# Nanobody variants against a Staphylococcus pathogenicity island family protein

Target, a pathogenicity island family protein from Staphylococcus: MADDNIDDHIVKNHLEMIVDQVANDKEFYIFDSLIQGRSFKDISNVLECSEQSVRLWYETLLDKIVEVIE

Starting nanobody, numbered sequentially along the chain: QVQLQESGGGLVQPGGSLRLSCAASGGTGDIEYMSWVRQAPGEGREWVSSIYVGSGLEFYADSVKGRFTIARDNVKNTLYLLMDSLKSDDTAVYYCAKVEIGKHYGISLHWGQGTQVTVSS

Here is the predicted structure of the unmutated complex.
């Protein structure tokens, strides 16, 4: 059975609510792309920046999420 | 690496109860988010309930609030769905899913193979 992008959204409903509260547009795009199985390299190509920048924004978002859920 | 195996499904009468289990192995992220999702015959998948493993924060779909309870046994690494007051509309294959979120690993989503729940008189 396929685990396509729409099915993946079903499991992240309340996770996405928290992410949406704290993420800027780039952080949300990065989060959504990663949960769909895209690599940091693919994301960096779309955003036209380094992988290191993508990882930094991702790590910043994770810290924000942890603060909200704990 | 993450493996999820559901169990506990079966045939039950309306008003009955079941406990589903999802044994998890492998993988540990900074944030672990586990969910139950169901799919009735001829329908799309429907989110049922989720839990953040560390904090224990729980969420439920409106259709199951007050009847279903999500729980986690951290020692056994097992997710449960306690289903009470079952209705025929609850008939579905129930899937366990896990989102692992880590600073170094990225994000991964894992699905079990499902367990059948049938509510019929």
């Amino acid at each position: 059975m396929a685990d396509d992008n729409i099915d993946d959204h079903i499991v992240k409903n309340h996770l996405e609510m928290i992410v949406d509260q704290v993420a800027n547009d780039k952080e949300f795009y990065i989060f959504d792309s990663l949960i769909q199985g895209r690599s940091f390299k693919d994301i960096s190509n779309v955003l036209e920046c380094s992988e290191q920048s993508v990882r930094l924004w991702y790590e910043t978002l994770l810290d924000k999420i942890v603060e909200v859920i704990e | 690496q993450v493996q999820l195996q559901e169990s506990g499904g079966g045939l039950v009468q309306p008003g009955g109860s079941l406990r589903l289990s999802c044994a998890a192995s492998g993988g540990t992220g900074d944030i672990e988010y586990m969910s139950w999702v169901r799919q009735a015959p001829g329908e799309g998948r429907e989110w049922v309930s989720s839990i953040y493993v560390g904090s224990g924060l729980e969420f439920y779909a409106d259709s199951v609030k007050g009847r279903f309870t999500i729980a986690r046994d951290n020692v056994k690494n097992t997710l449960y769905l306690l289903m009470d007051s079952l209705k025929s509309d609850d008939t579905a294959v129930y899937y366990c899913a896990k989102v692992e979120i880590g600073k170094h690993y990225g994000i991964s989503l894992h699905w079990g193979q499902g367990t059948q729940v049938t509510v019929s008189s």

Every structure and outcome described here is a computed prediction, and none comes from measurement.

## F59T

What happens when threonine replaces F59 in CDR2 of the starting nanobody?

The edit is predicted to be tolerated, with little change, so the starting design remains the template. F59 rests against target H14, while T59 has no steady partner, and binder Y33 picks up target V11. The ring at position 59 therefore seems dispensable here.

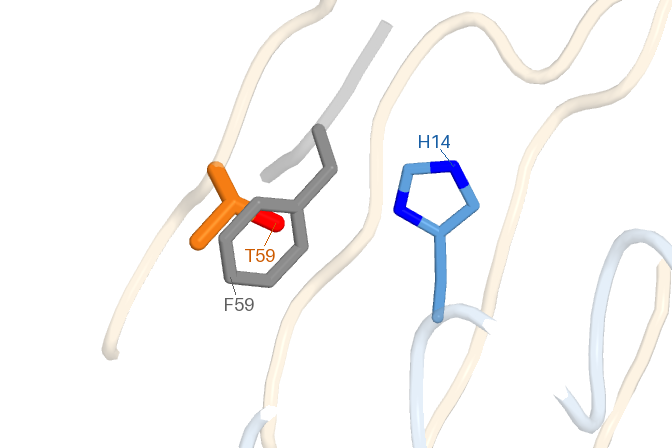
F59T beside target H14, with the old side chain in gray, the new one in orange and the target in blue. Only one of the repeated predictions is pictured each time, with dashes for its possible hydrogen bonds; a bond that most other predictions lack is treated as absent in the text.

## G102D

How does the design respond to aspartate in place of G102 in CDR3?

Predicted affinity rises sharply, and this variant becomes the template. Both residues hydrogen-bond to target Y58 through their backbone, so the local contacts do not explain the gain. Farther away, binder W47 moves from target H14 to N13, binder Y52 trades target I18 for packing and a hydrogen bond with H14, and binder I101 leaves target F31.

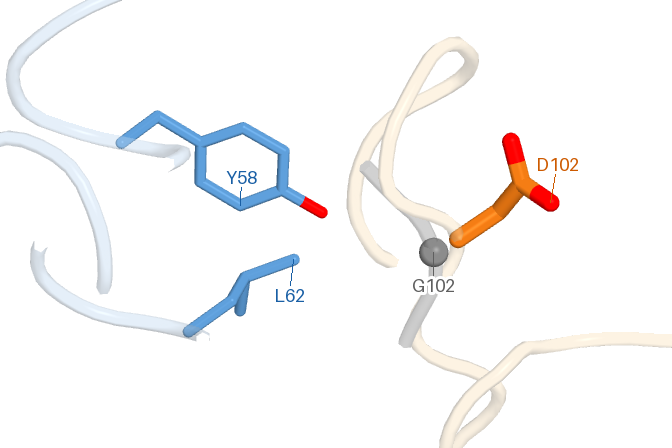
G102D with target Y58 and L62.

## I107R

What is the effect of exchanging I107 in CDR3 for arginine?

It is predicted to be severely damaging, and the template keeps I107. The isoleucine sits against target F31, L34, I35 and Y58, whereas the arginine variant cannot be placed on the target with confidence. A long, charged side chain probably fits poorly on this hydrophobic patch.

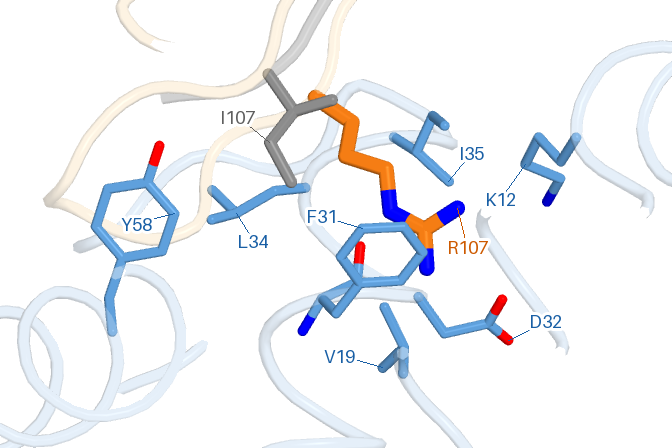
I107R, overlaid on the template's pose, with target residues including F31, L34, I35 and Y58.

## K103R

Does it matter whether CDR3 position 103 holds lysine or arginine?

K103R scores about level with the template, which retains lysine. K103 lies along target E59 and L62. R103 keeps L62 and forms a salt bridge with target D63, but gives up E59, while binder L57 loses target I69. These changes may roughly cancel.

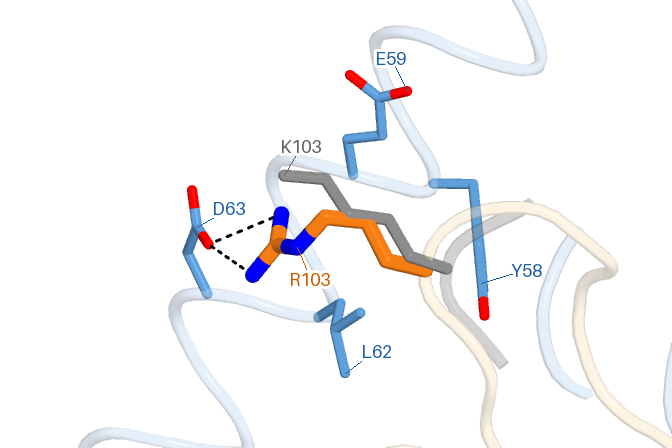
K103R with target Y58, E59, L62 and D63.

## G106R

What follows when G106 in CDR3 becomes arginine?

The modelled interaction gets much weaker, so the edit is dropped. The backbone of G106 hydrogen-bonds to target Y58, and with arginine no reliable bound arrangement emerges. The loop may need glycine's flexibility, or may lack room for a large side chain.

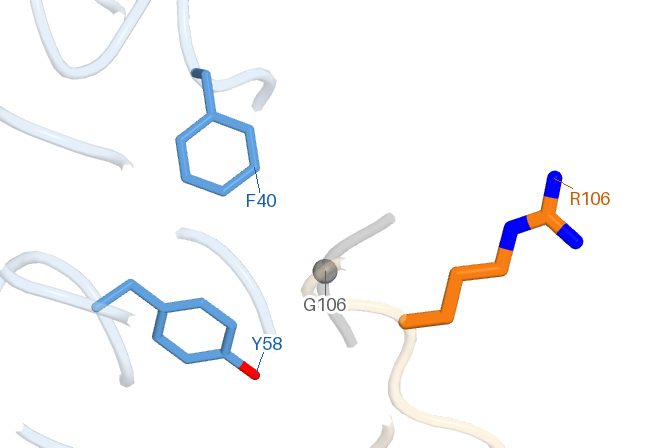
G106R near target F40 and Y58.

## I31T

How does threonine compare with isoleucine at position 31 in CDR1?

I31T scores far below the template and is set aside. I31 touches target V66 and I69, but the threonine variant's position on the target is uncertain. A shorter side chain bearing a hydroxyl is presumably a poor partner for these aliphatic residues.

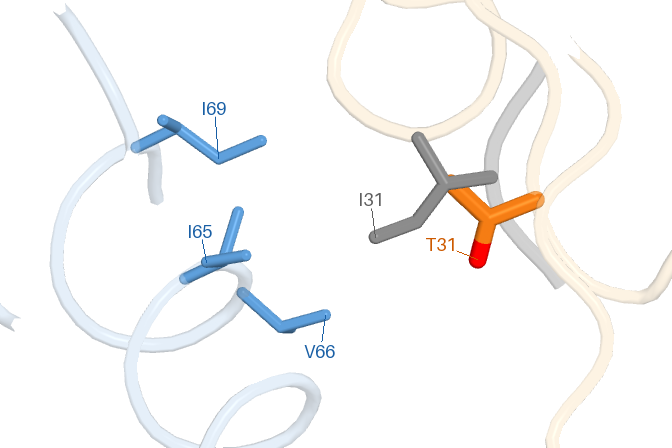
I31T with target I65, V66 and I69.

## V99I

What does one extra carbon do when V99 in CDR3 becomes isoleucine?

V99I is predicted to strengthen binding and joins G102D in the template. Valine reaches target L15 and I35, and isoleucine keeps both while extending to V11 and K12. Binder S35 also gains target V11, although binder L57 loses target I69 and binder Y33 swaps a hydrogen bond to the target H14 backbone for packing against N13. The larger side chain likely fills spare room at the interface.

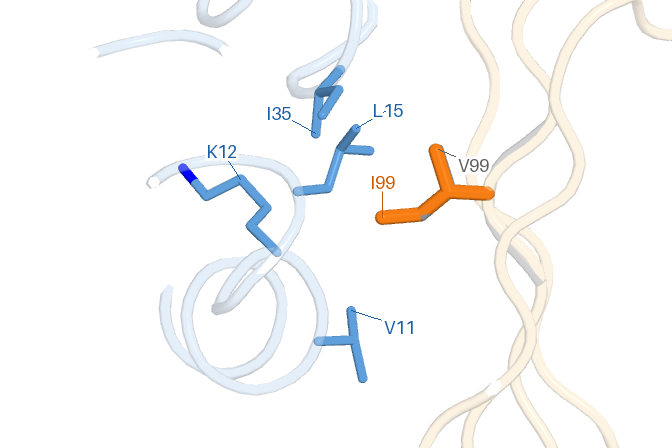
V99I among target V11, K12, L15 and I35.

## I107P

How does proline fare in place of I107 in CDR3?

Predicted affinity falls steeply, and isoleucine stays. Proline meets the same target residues, F31, L34, I35 and Y58, but neighbouring binder G106 loses its backbone hydrogen bond to Y58. Proline's rigid ring may distort the loop, which suggests that hydrophobic contact alone is not enough here.

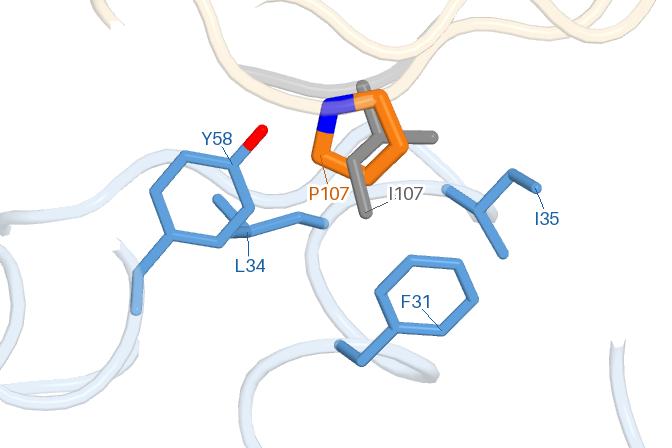
I107P against target F31, L34, I35 and Y58.

## S50H

What comes of replacing S50 in CDR2 with histidine?

The edit is predicted to weaken binding and is not kept. Serine only grazes target N13, while histidine leans on target H14. Binder Y33 loses its hydrogen bond and packing with N13, bonding to the target V11 backbone instead, and binder I31 loses target I69. The added bulk may disturb its neighbours by more than the new contacts repay.

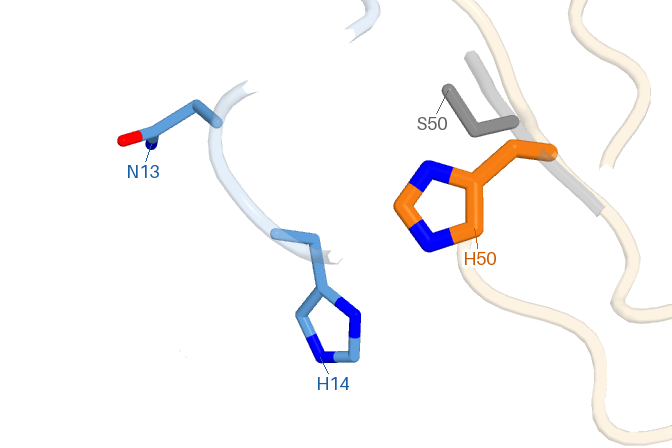
S50H beside target N13 and H14.

## D102M

What happens if methionine takes over from D102 in CDR3?

This variant scores far below the template, so aspartate remains. The backbone hydrogen bond to target Y58 survives, but binder Y33 and Y52 lose their hydrogen bonds to target N13 and H14, respectively. Methionine gains no target contact of its own, and the local contacts leave the size of the loss unexplained.

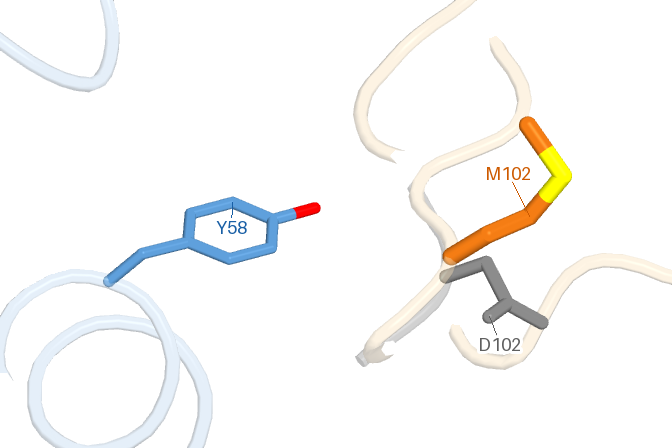
D102M next to target Y58.

## D102T

And what does threonine do at the same position?

With D102T the modelled interaction gets weaker, though less so than with methionine, and the template is unchanged. The backbone bond to target Y58 again persists, while binder V37 loses target I10. Since aspartate outranks glycine, methionine and threonine, its charge or its influence on loop shape may be what counts.

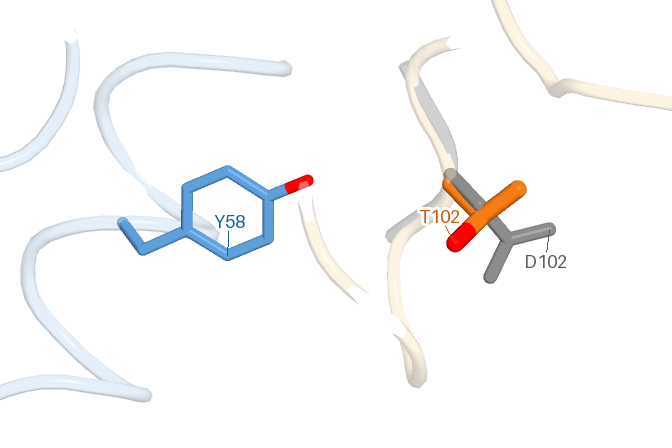
D102T next to target Y58.

## Y33N

How does the design fare with asparagine instead of Y33 in CDR1?

Y33N is predicted to be highly damaging and is discarded. Tyrosine hydrogen-bonds to target N13 and lies against N13 and L15, whereas asparagine makes no lasting contact. Binder Y52 also parts from target H14, and binder S35 from target V11. Asparagine is probably too short to span the gap.

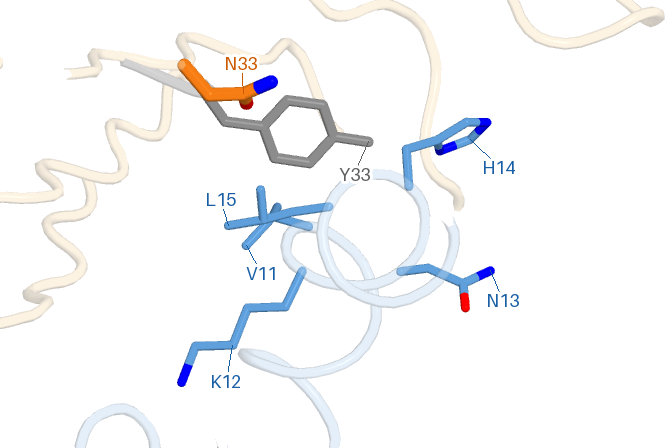
Y33N with the target stretch from V11 to L15.

## Y33V

What changes when position 33 holds valine?

Predicted affinity falls, less steeply than with asparagine, and Y33 is retained. Valine likewise fails to hold target N13 or L15. Binder Y52 gains target I18, and binder S55 and L57 engage target I69, which may soften the loss.

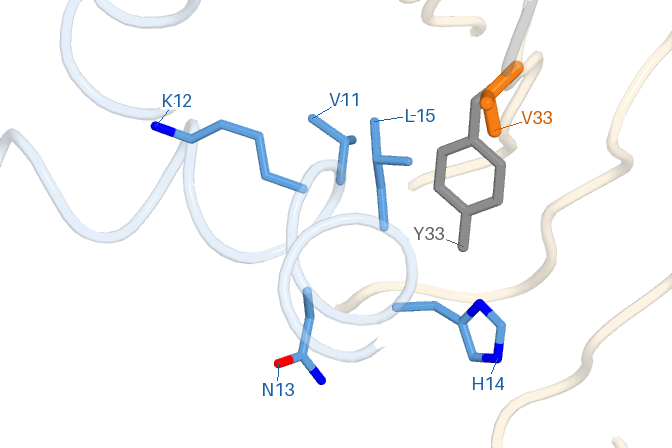
Y33V with the target stretch from V11 to L15.

## Y52E

What is the result of turning Y52 in CDR2 into glutamate?

The edit is predicted to weaken binding greatly, leaving the template as it is. Tyrosine contacts target H14 and I69 and hydrogen-bonds to H14 and the L15 backbone. Glutamate keeps only I69, and binder Y33 loses target N13. Trading a ring for a charge seems ill suited to this largely nonpolar surface.

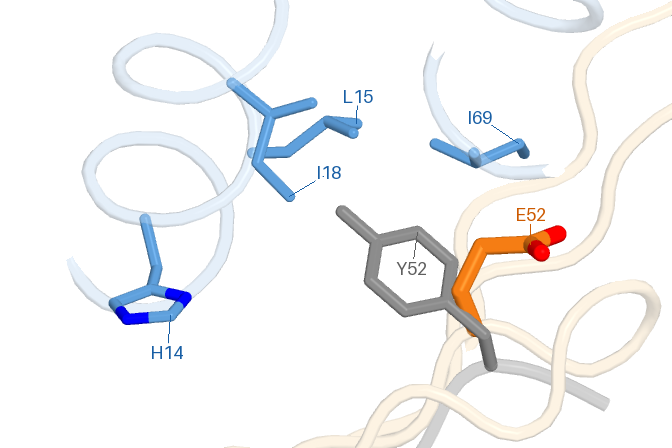
Y52E with target H14, L15, I18 and I69.

## Y52F

How does phenylalanine, which is tyrosine without its hydroxyl, perform at position 52?

Y52F is predicted to be advantageous and enters the template. Tyrosine's hydrogen bonds disappear, and the ring settles against target L15, I18 and I69. Binder W47 takes up target H14 and binder S55 engages target I69, while binder Y33 loses target N13 and binder I31 loses I69. Together with Y52E, this suggests that the hydrophobic ring matters more than the hydrogen bonds.

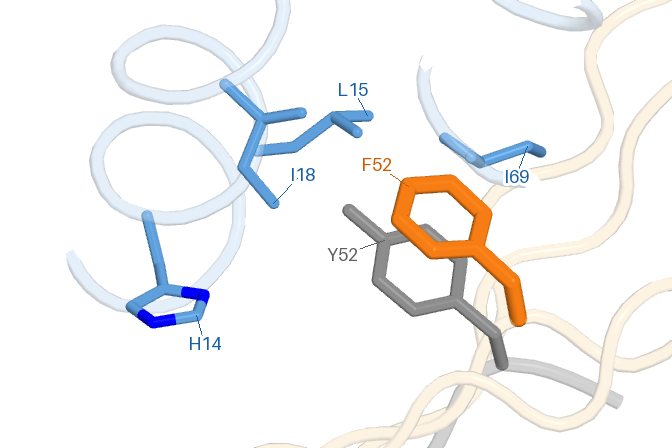
Y52F with target H14, L15, I18 and I69.

## Y33I

With F52 in place, what does isoleucine do at CDR1 position 33?

The modelled interaction gets far weaker, and tyrosine stays. In this template Y33 touches target V11 and L15 and hydrogen-bonds to H14. Isoleucine holds only L15, and binder F59 loses target I18. As with asparagine and valine, the replacement apparently lacks tyrosine's combination of reach, ring surface and hydroxyl.

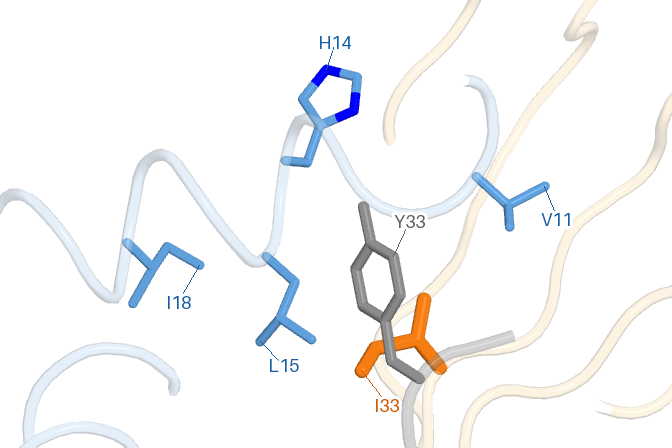
Y33I with target V11, H14, L15 and I18.

## G102D+V99I+Y52F

The best design carries G102D+V99I+Y52F. It scores far above the starting nanobody, and its interface is predicted with confidence.

Final sequence: QVQLQESGGGLVQPGGSLRLSCAASGGTGDIEYMSWVRQAPGEGREWVSSIFVGSGLEFYADSVKGRFTIARDNVKNTLYLLMDSLKSDDTAVYYCAKIEIDKHYGISLHWGQGTQVTVSS

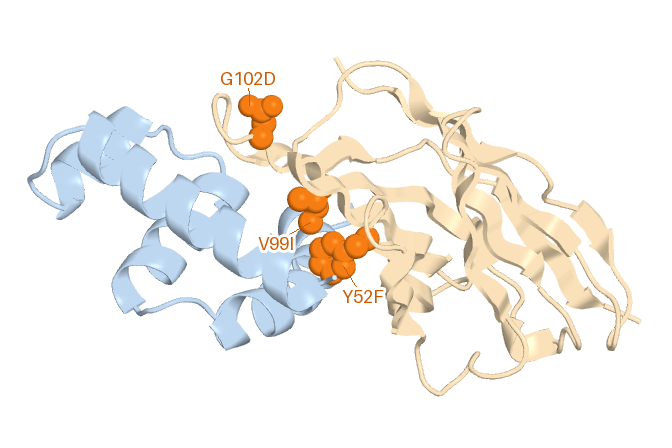
The whole final complex, with the target in pale blue, the binder in pale orange and the side chains of G102D+V99I+Y52F as orange spheres.

So what does this target want from a binder? The predictions favor hydrophobic side chains fitted closely to its helices. Binder I107 covers target F31, L34, I35 and Y58, and binder I99 fills the space by target V11, L15 and I35. Binder I31 meets target L62, I65 and V66, while binder F52 offers a nonpolar ring to target L15, I18 and I69.

Around that core, they favor tyrosine at binder position 33, aspartate at 102 and glycine at 106, with the backbones of the last two hydrogen-bonded to target Y58. Binder positions 59 and 103 look more forgiving, accepting threonine and arginine, respectively.

The predictions argue against arginine or proline at 107, arginine at 106, threonine at 31, glutamate at 52, histidine at 50, smaller side chains at 33, and giving up the aspartate at 102. Overall, they favor keeping the nonpolar patches matched with nonpolar side chains while preserving the CDR3 backbone's hold on target Y58.